# A nanobody interface with a DUF1934 protein from Youngiibacter

The starting design is a nanobody (VHH) that lays its CDR3 loop against the strands of its target, a DUF1934 domain-containing protein from Youngiibacter. All structures and effects described here come from a structural model and are plausible but untested predictions.

Target sequence: MGKATIYIINKKPDEEPIEVVYKGSYSEGKEHSVVEYDESDLTGMEGIRTRINIYPDHMEIVRTGNLNARLKFKEGYIDSILYKMQYGTIAMEVSTEKLDIRKVENGYDILVRYDLEVKGDYKDKNDMSIRIVKS

Starting nanobody: QVQLQESGGGLVQPGGSLRLSCAASGSLFFVNTIGWYRQAPGKQREQVATITNDGRTNYADSVKGRFTISRDNAKNTVYLQMNSLKPEDTAVYYCNARMQLGGPFSVNSWGQGTQVTVSS

Folding the sequences together gives this model.
């Protein structure tokens, strides 16, 4: 199990990007790579552990602890999920419009265009980049 | 579902005041922050002021000292008191309710907007 730095930038239309950086661990398996890190007070998410499972054509973001959810990102896929929080559960849909997973010399460059929909509320468009740098 | 209804916009002279109201209804339990944003023609929407569930406020530098955000929990209403208005405050003002979902993930609900015009 090695060390990695995870850089995430998420942008919604007409808003400033949200940028977060994590220190975590990585491992490479036969079928997929795994990155894990703890959320922090800086992101308002203390007590949550995040795992990113990276496959050639999709990825999953799994959160456990004070928040529990599993999000699947695959081009053209609509994922209906439950976002289980301390205060209750939110039903959401995550629609992946575009996904580019590129394995690079020292990690991964991932680009995701996705929509978030909360039951009956507005759909939010998002452009997210995830850069994973093995140390 | 979260529903937001803005009111209180209008035409005012420079140096004048307006109070915007945002009445929130629906599934408010998960909302962490309510705020005011504005968009002038040809510009990006910008944050003006926000207030958290525990009453913490944040203001854009351009409005500090002139604008005050507040809330009335009994009415589920958030107010923006705008004093010493300037022509550059002219914009459509939108109410926003935000649910933080962890890390980069969040969901926004937006109101329809209310026009504020500051001109002589």
């Amino acid at each position: 199990m090695g060390k990695a730095t995870i850089y995430i930038i998420n942008k919604k239309p007409d808003e400033e990007p949200i940028e977060v950086v994590y220190k975590g661990s990585y491992s490479e398996g036969k079928e997929h790579s795994v990155v894990e890190y703890d959320e922090s007070d800086l992101t308002g998410m203390e007590g949550i552990r995040t795992r990113i499972n990276i496959y050639p054509d999709h990825m999953e973001i799994v959160r456990t602890g004070n928040l529990n959810a599993r999000l699947k990102f695959k081009e053209g896929y609509i994922d209906s999920i439950l976002y289980k929080m301390q205060y209750g559960t939110i039903a959401m849909e995550v629609s992946t419009e575009k996904l580019d997973i590129r394995k690079v010399e020292n990690g991964y460059d991932i680009l995701v265009r996705y929509d978030l929909e909360v039951k009956g509320d507005y759909k939010d468009k998002n452009d997210m980049s995830i850069r994973i740098v093995k140390s | 579902q979260v529903q937001l209804q803005e009111s209180g916009g209008g035409l005012v002279q420079p140096g004048g005041s307006l109070r915007l109201s945002c009445a929130a209804s629906g599934s408010l339990f998960f909302v962490n922050t309510i705020g005011w944003y504005r968009q002038a023609p040809g510009k990006q929407r910008e944050q003006v002021a926000t207030i958290t569930n525990d009453g913490r406020t944040n203001y854009a530098d351009s409005v500090k000292g002139r604008f005050t955000i507040s809330r009335d929990n009994a009415k589920n209403t958030v107010y923006l008191q705008m004093n010493s208005l300037k022509p550059e405050d002219t914009a459509v003002y939108y109410c926003n309710a935000r649910m933080q979902l962890g890390g980069p993930f969040s969901v926004n609900s937006w109101g329809q907007g209310t026009q504020v015009t500051v001109s002589s």

Numbering is sequential along each chain, not by an antibody scheme, and residues belong to the binder unless marked as the target's. In CDR3, M99, L101, F105 and V107 meet largely hydrophobic surface, while the backbone hydrogen-bonds to target K12, R63, Y83 and D124. In CDR1, F29 and F30 rest around target Y87, G88 and I90. Each mutant is compared with its parent, the best design up to that point.

## The CDR3 tip and its flanks

G103H+P104Y, at the tip of CDR3, gives a large predicted loss. In the parent, G103 lies close to target Y22, E39, M45 and R63, and P104 rests on target I8 and N10. The mutant cannot be placed reliably. Two bulky rings may crowd the site or disturb a turn shaped by glycine and proline.

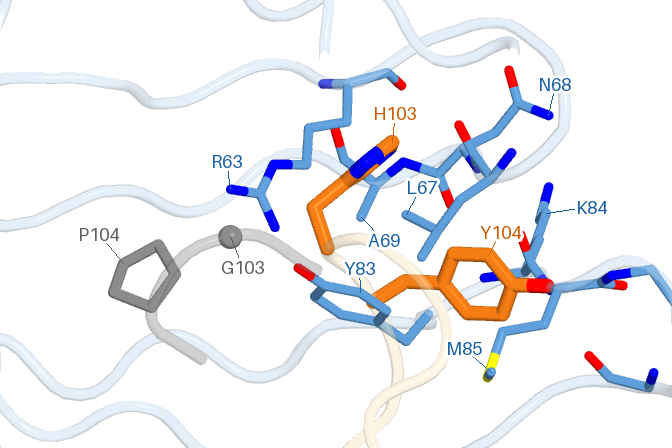
G103H+P104Y laid onto the parent's pose near target R63, L67, Y83 and M85, with old side chains gray, new ones orange and target residues blue. In every panel, a dashed line is a polar contact in that particular model; the discussion ignores those that don't recur across predictions.

With F29Y+V107K, predicted binding is much weaker. The parent's F29 touches target Y87 and its V107 lies against target L116 and V118, but the mutant has no dependable pose. A charge on that hydrophobic patch is a plausible cause, although the two mutations are not separated.

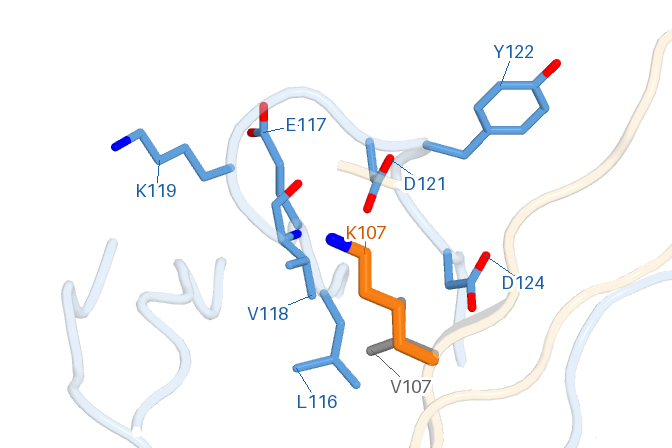
V107K laid onto the parent's pose, beside target L116, V118 and Y122.

F105M+N108D, both in CDR3, improves the modelled interface and becomes the parent. Methionine keeps the ring's contacts with target L71, Y114 and M128 while giving up target I61, R63 and F73. D108 trades a backbone hydrogen bond to target D124 for a salt bridge with target K12, despite the like charge of that aspartate. P104 also gains target I18 and V20, and framework W110 gains target E15. Either the flexible side chain or the charge pair could be responsible.

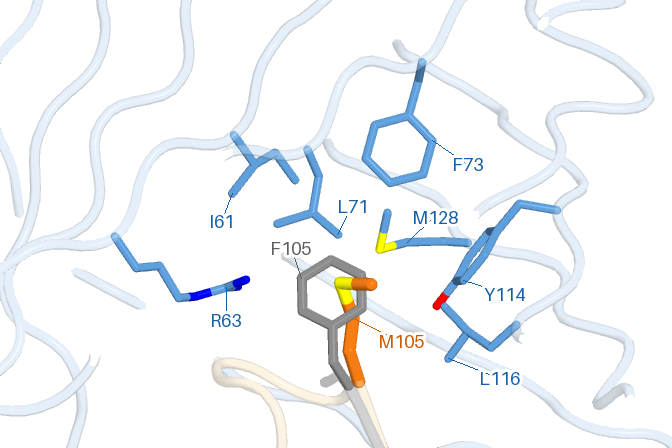
F105M among target L71, F73, Y114 and M128.

## Position 101 and the central loop

F29L+L101N makes the modelled interface deteriorate sharply. The parent's L101 sits against target Y83, M92 and L116, with its backbone bonded to target R63 and Y83. No reliable pose emerges for the mutant, and a polar amide is probably a poor match for these nonpolar surroundings.

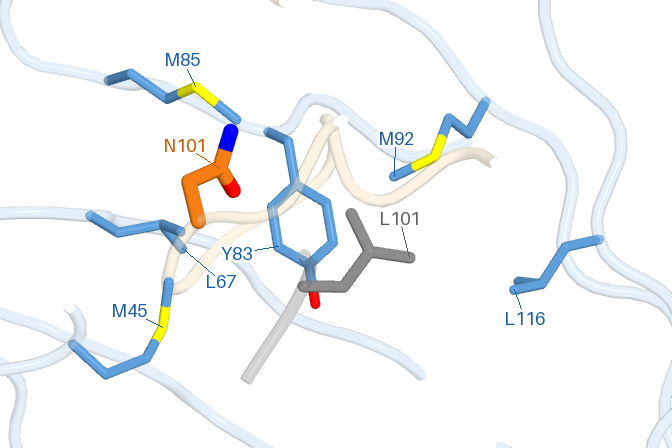
L101N superimposed on the parent's pose, with target Y83, M92 and L116.

F29L+L101I leaves predicted binding about the same, and the parent stays. L29 still touches target Y87 and I101 reproduces the leucine's contacts, although S109 leaves target Y122. Since this mutant differs from the preceding one only at position 101, that earlier loss traces to the asparagine.

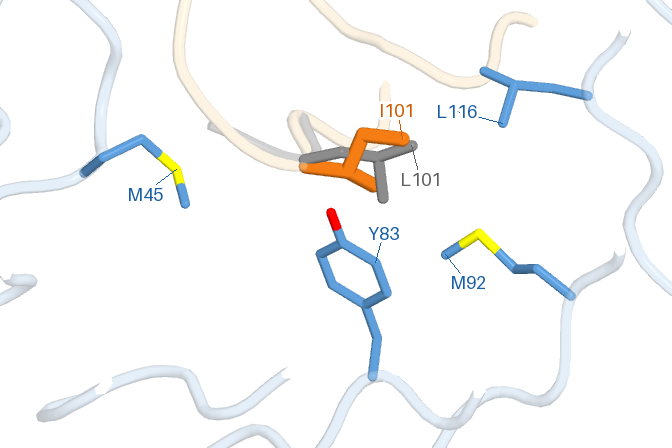
L101I beside target M45, Y83, M92 and L116.

L101M+G103I produces a large predicted loss. In the parent, the G103 backbone hydrogen-bonds to target E39, whereas the mutant's placement is uncertain. Methionine preserves hydrophobic character at 101, so a branched side chain replacing glycine seems the likelier problem.

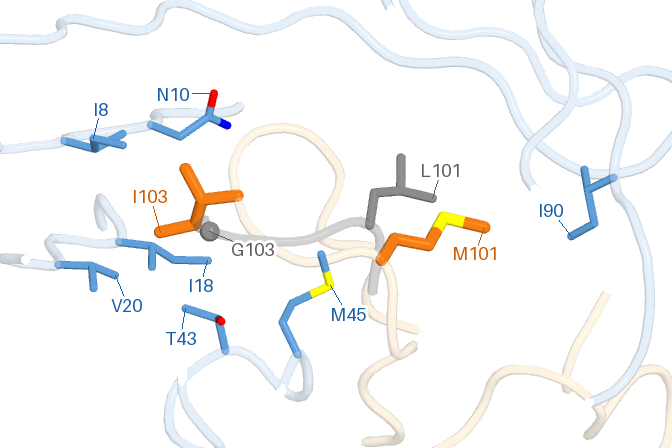
L101M+G103I with target I18, V20, T43 and M45.

For P104A+M105F, predicted binding is far weaker. A104 adds a backbone hydrogen bond to target N10 but loses the proline's contacts with target I8 and V20. F105 exchanges target M128 for L116. Lost packing and a less constrained turn may contribute, as may the restored ring.

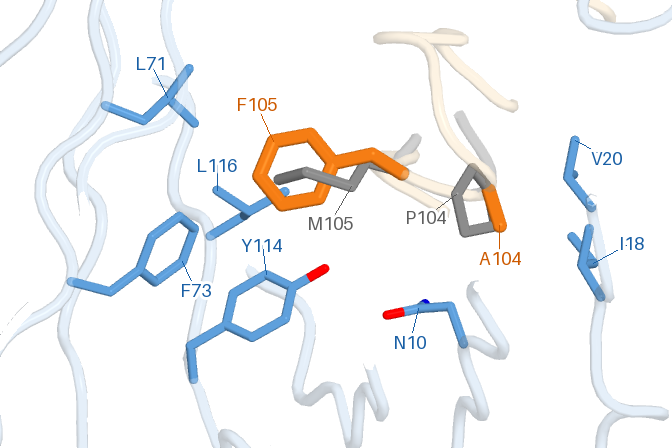
P104A+M105F near target N10, I18, V20, L71 and Y114.

## The CDR3 stems and CDR1

Q100D+D108N causes a predicted loss. Position 100 only grazes the target with either side chain. N108 lacks the salt bridge to target K12, and W110 slips off target E15. This suggests that the charge at 108 is useful, though an aspartate near target M45 and L67 may carry its own cost.

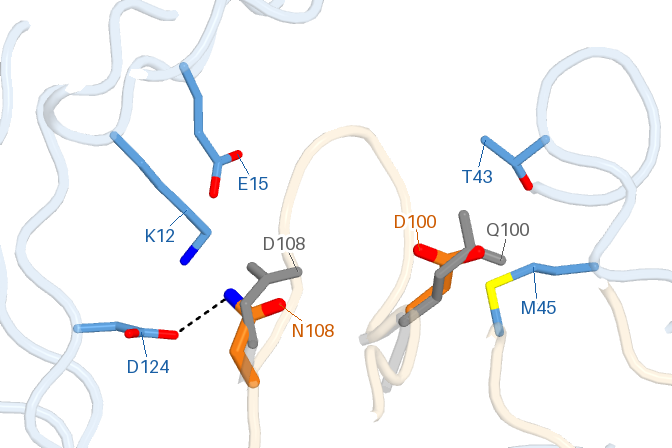
Q100D+D108N with target K12, E15, M45 and D124.

The modelled interface is essentially unchanged by F29I+S109A, which is not carried forward. I29 keeps the contact with target Y87, and A109 keeps that with target Y122. Neither the ring at 29 nor the serine hydroxyl at 109 appears necessary.

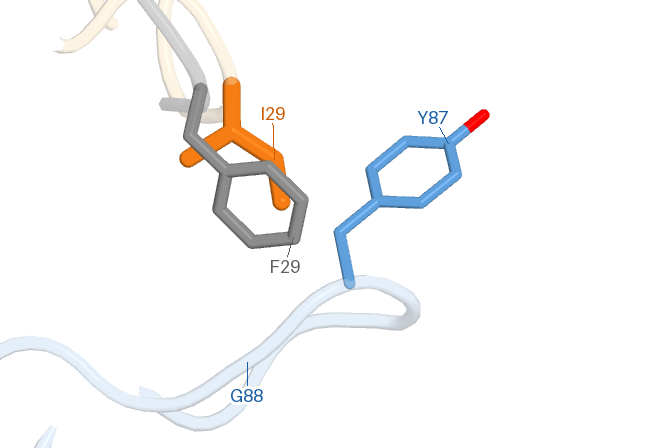
F29I next to target Y87 and G88.

F29R+R98Y weakens predicted binding greatly. R29 still lies against target Y87, but Y98 gives up the salt bridge to target E15 and only brushes target I18. The bridge from D108 to target K12 also disappears, as do the contacts of S109 with target Y122 and W110 with target E15. R98 may help hold this side of the loop in place, but its effect is not isolated.

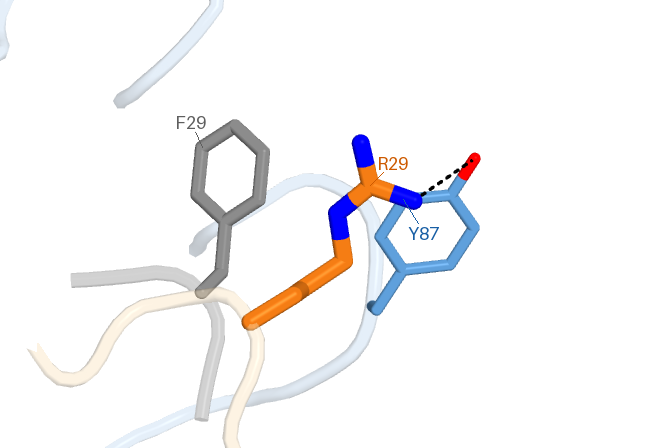
F29R beside target Y87, with the parent laid onto the mutant's pose.

## The surface around target Y83 and M92

A large predicted loss follows from L101A+G103S. Alanine no longer reaches target L116, and positions 101 and 102 both lose their backbone bonds to target R63. S103 bonds to target Y22 and R63 in place of target E39, and W110 leaves target E15. The new polar contacts apparently do not make up for reduced packing and rearranged backbone bonding.

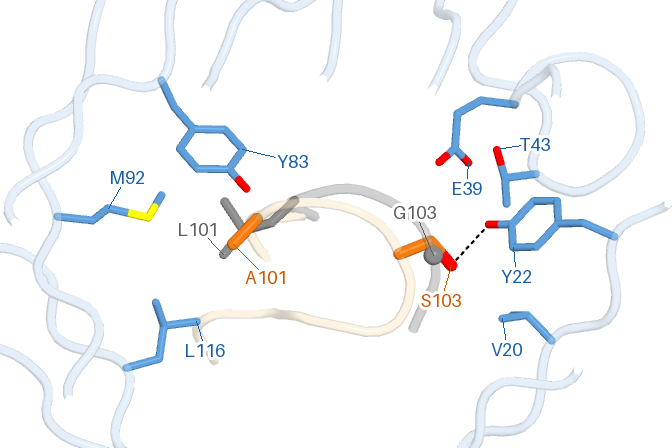
L101A+G103S with target Y22, E39, Y83, M92 and L116.

With F30Q+L101F, the modelled interface deteriorates. F30 covers target M85, G88, T89 and I90, whereas Q30 finds no lasting contact. F101 retains target Y83 and M92 but loses target L116. V31 replaces F29 against target Y87, and G102 loses its bond to target R63. Uncovering the patch under CDR1 and enlarging position 101 could both matter.

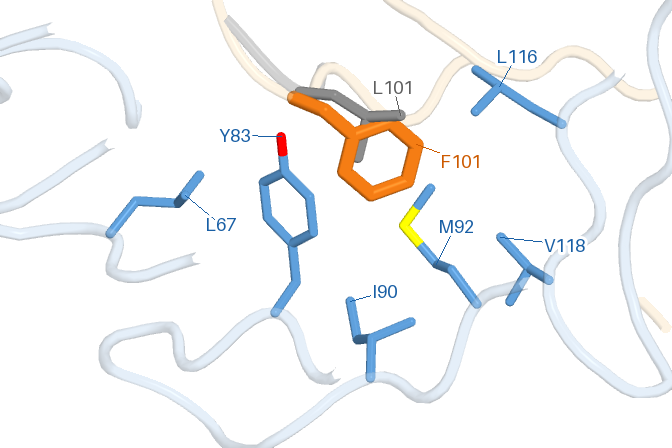
L101F among target Y83, I90, M92 and L116.

F29D+V107I yields a predicted gain and becomes the parent. D29 makes only marginal contact with target Y87. Position 107 shifts from target L116 and V118 to target M92 and Y122, and the D108 backbone gains a hydrogen bond to that tyrosine as S109 leaves it. The larger aliphatic side chain may seat this segment better, although a contribution from D29 cannot be excluded.

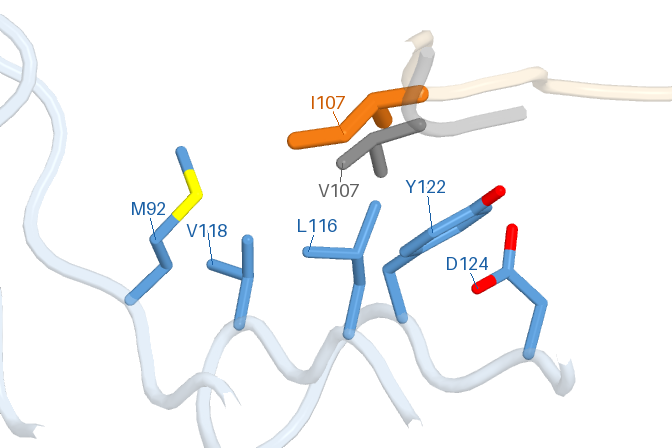
V107I among target M92, L116, V118 and Y122.

## The glycine pair and position 105

Predicted binding is much weaker for G102Y+G103N. The glycines' backbone bonds to target R63, Y22 and E39 give way to other contacts. Y102 lies against target R63, A69, L71 and Y83, while N103 touches target V20 and hydrogen-bonds to target Y22. L101 and I107 gain target L116, but M105 loses target M128. Close backbone approach seems to be worth more here than added packing.

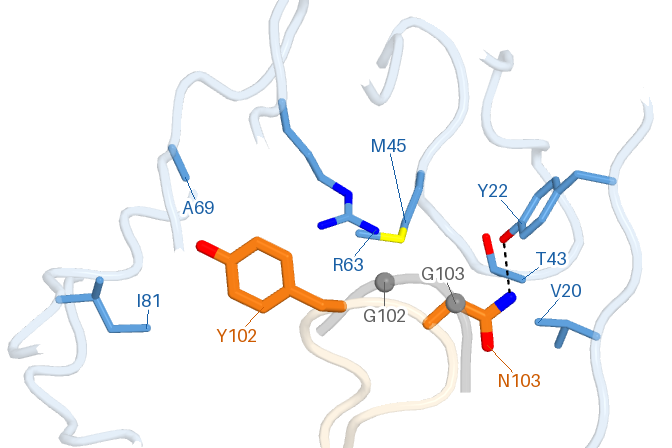
G102Y+G103N with target V20, Y22, R63 and A69.

M105F+I107V, which restores two starting residues, brings a large predicted loss. F105 gains target I61 and F73 but loses target Y114, and V107 exchanges target M92 for V118. P104 also comes away from target I18 and V20. The result agrees with the earlier gains involving M105 and I107 without showing which matters more.

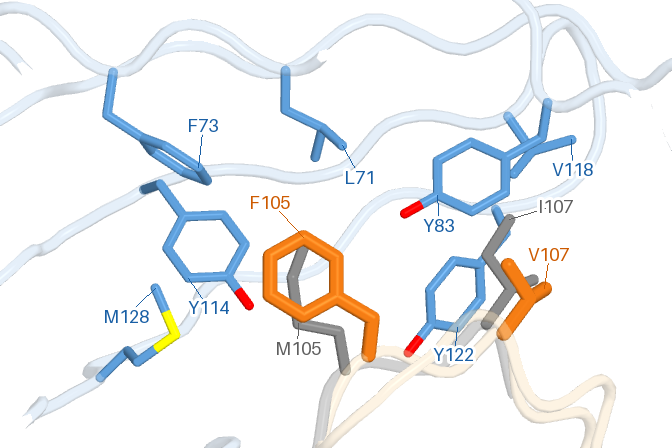
M105F+I107V near target L71, F73, Y114, V118 and Y122.

The modelled interface deteriorates severely with L101I+M105W. The parent's M105 fits against target L71, Y114 and M128, but the mutant adopts no trustworthy pose. Because L101I is tolerated in an earlier background, the bulk of tryptophan is the more probable cause.

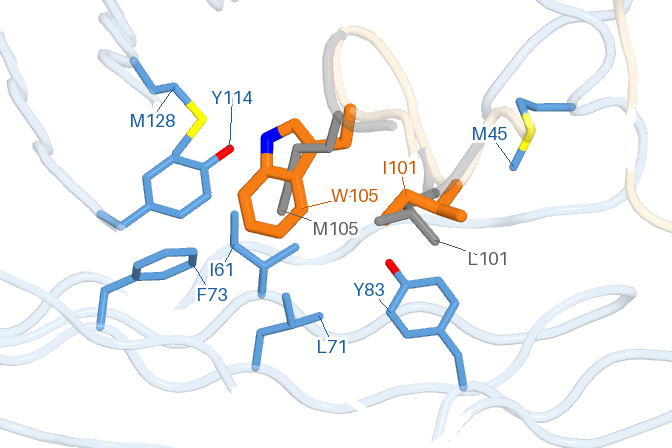
L101I+M105W with target L71, Y83, Y114 and M128.

## The edges of the interface

V31I+S109Y strengthens predicted binding and becomes the parent. Position 31, in CDR1, has no persistent target contact before or after. In CDR3, Y109 replaces a disengaged serine, lying against target D121 and Y122 and hydrogen-bonding to the aspartate. A ring bearing a hydroxyl suits this mixed surface and probably explains the gain, though I31 could act indirectly.

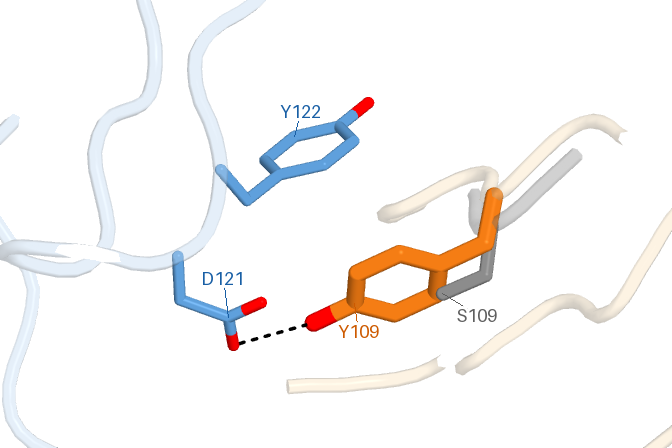
S109Y beside target D121 and Y122.

F30Y+Q100I makes no appreciable difference to predicted binding, so the parent is retained. Y30 covers target M85, Y87, G88 and I90 just as phenylalanine does. I100 settles against target T43 and M45, which glutamine only skims. The contacts do not explain why this added packing brings no benefit.

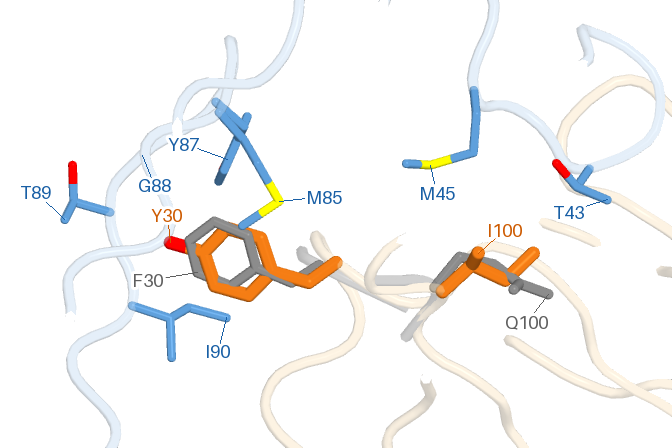
F30Y+Q100I with target T43, M45, M85, Y87 and I90.

## What the predictions favor at this target

The best design carries F29D+V31I+F105M+V107I+N108D+S109Y, a large predicted gain over the start, and its interface is modelled with confidence.

Final nanobody: QVQLQESGGGLVQPGGSLRLSCAASGSLDFINTIGWYRQAPGKQREQVATITNDGRTNYADSVKGRFTISRDNAKNTVYLQMNSLKPEDTAVYYCNARMQLGGPMSIDYWGQGTQVTVSS

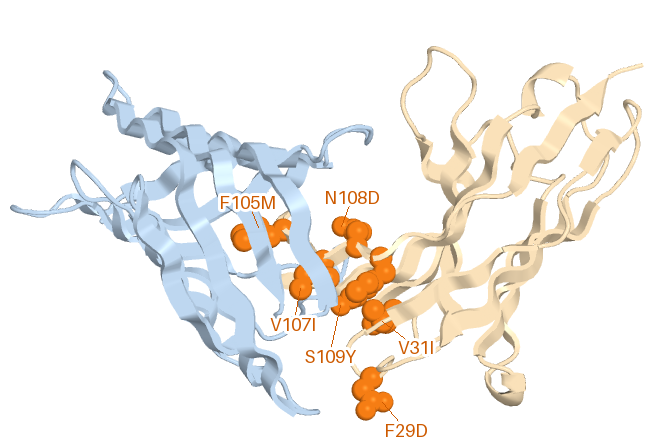
The final complex, with the target pale blue, the binder pale orange and side chains that differ from the start as orange spheres.

The predictions favor a CDR3 that combines close backbone contact with medium-sized hydrophobic side chains. At the tip, G102 and G103 bond to target R63, Y22 and E39, and P104 covers target I8, N10, I18 and V20. Around them, the preferred residues are leucine or isoleucine at 101 against target Y83 and M92, methionine at 105 against target Y114 and M128, and isoleucine at 107 against target M92 and Y122.

Toward the edges, the models favor aspartate at 108 opposite target K12, tyrosine at 109 on target D121 and Y122, an aromatic ring at 30 over target M85 and I90, and retention of R98. Position 29 accepts several kinds of side chain.

Predicted losses accompany replacement of the tip's glycines or proline, asparagine or alanine at 101, aromatic rings at 105, lysine at 107, and removal of the charge at 98 or 108. Because the mutations come in pairs, most of these single-position preferences remain inferences.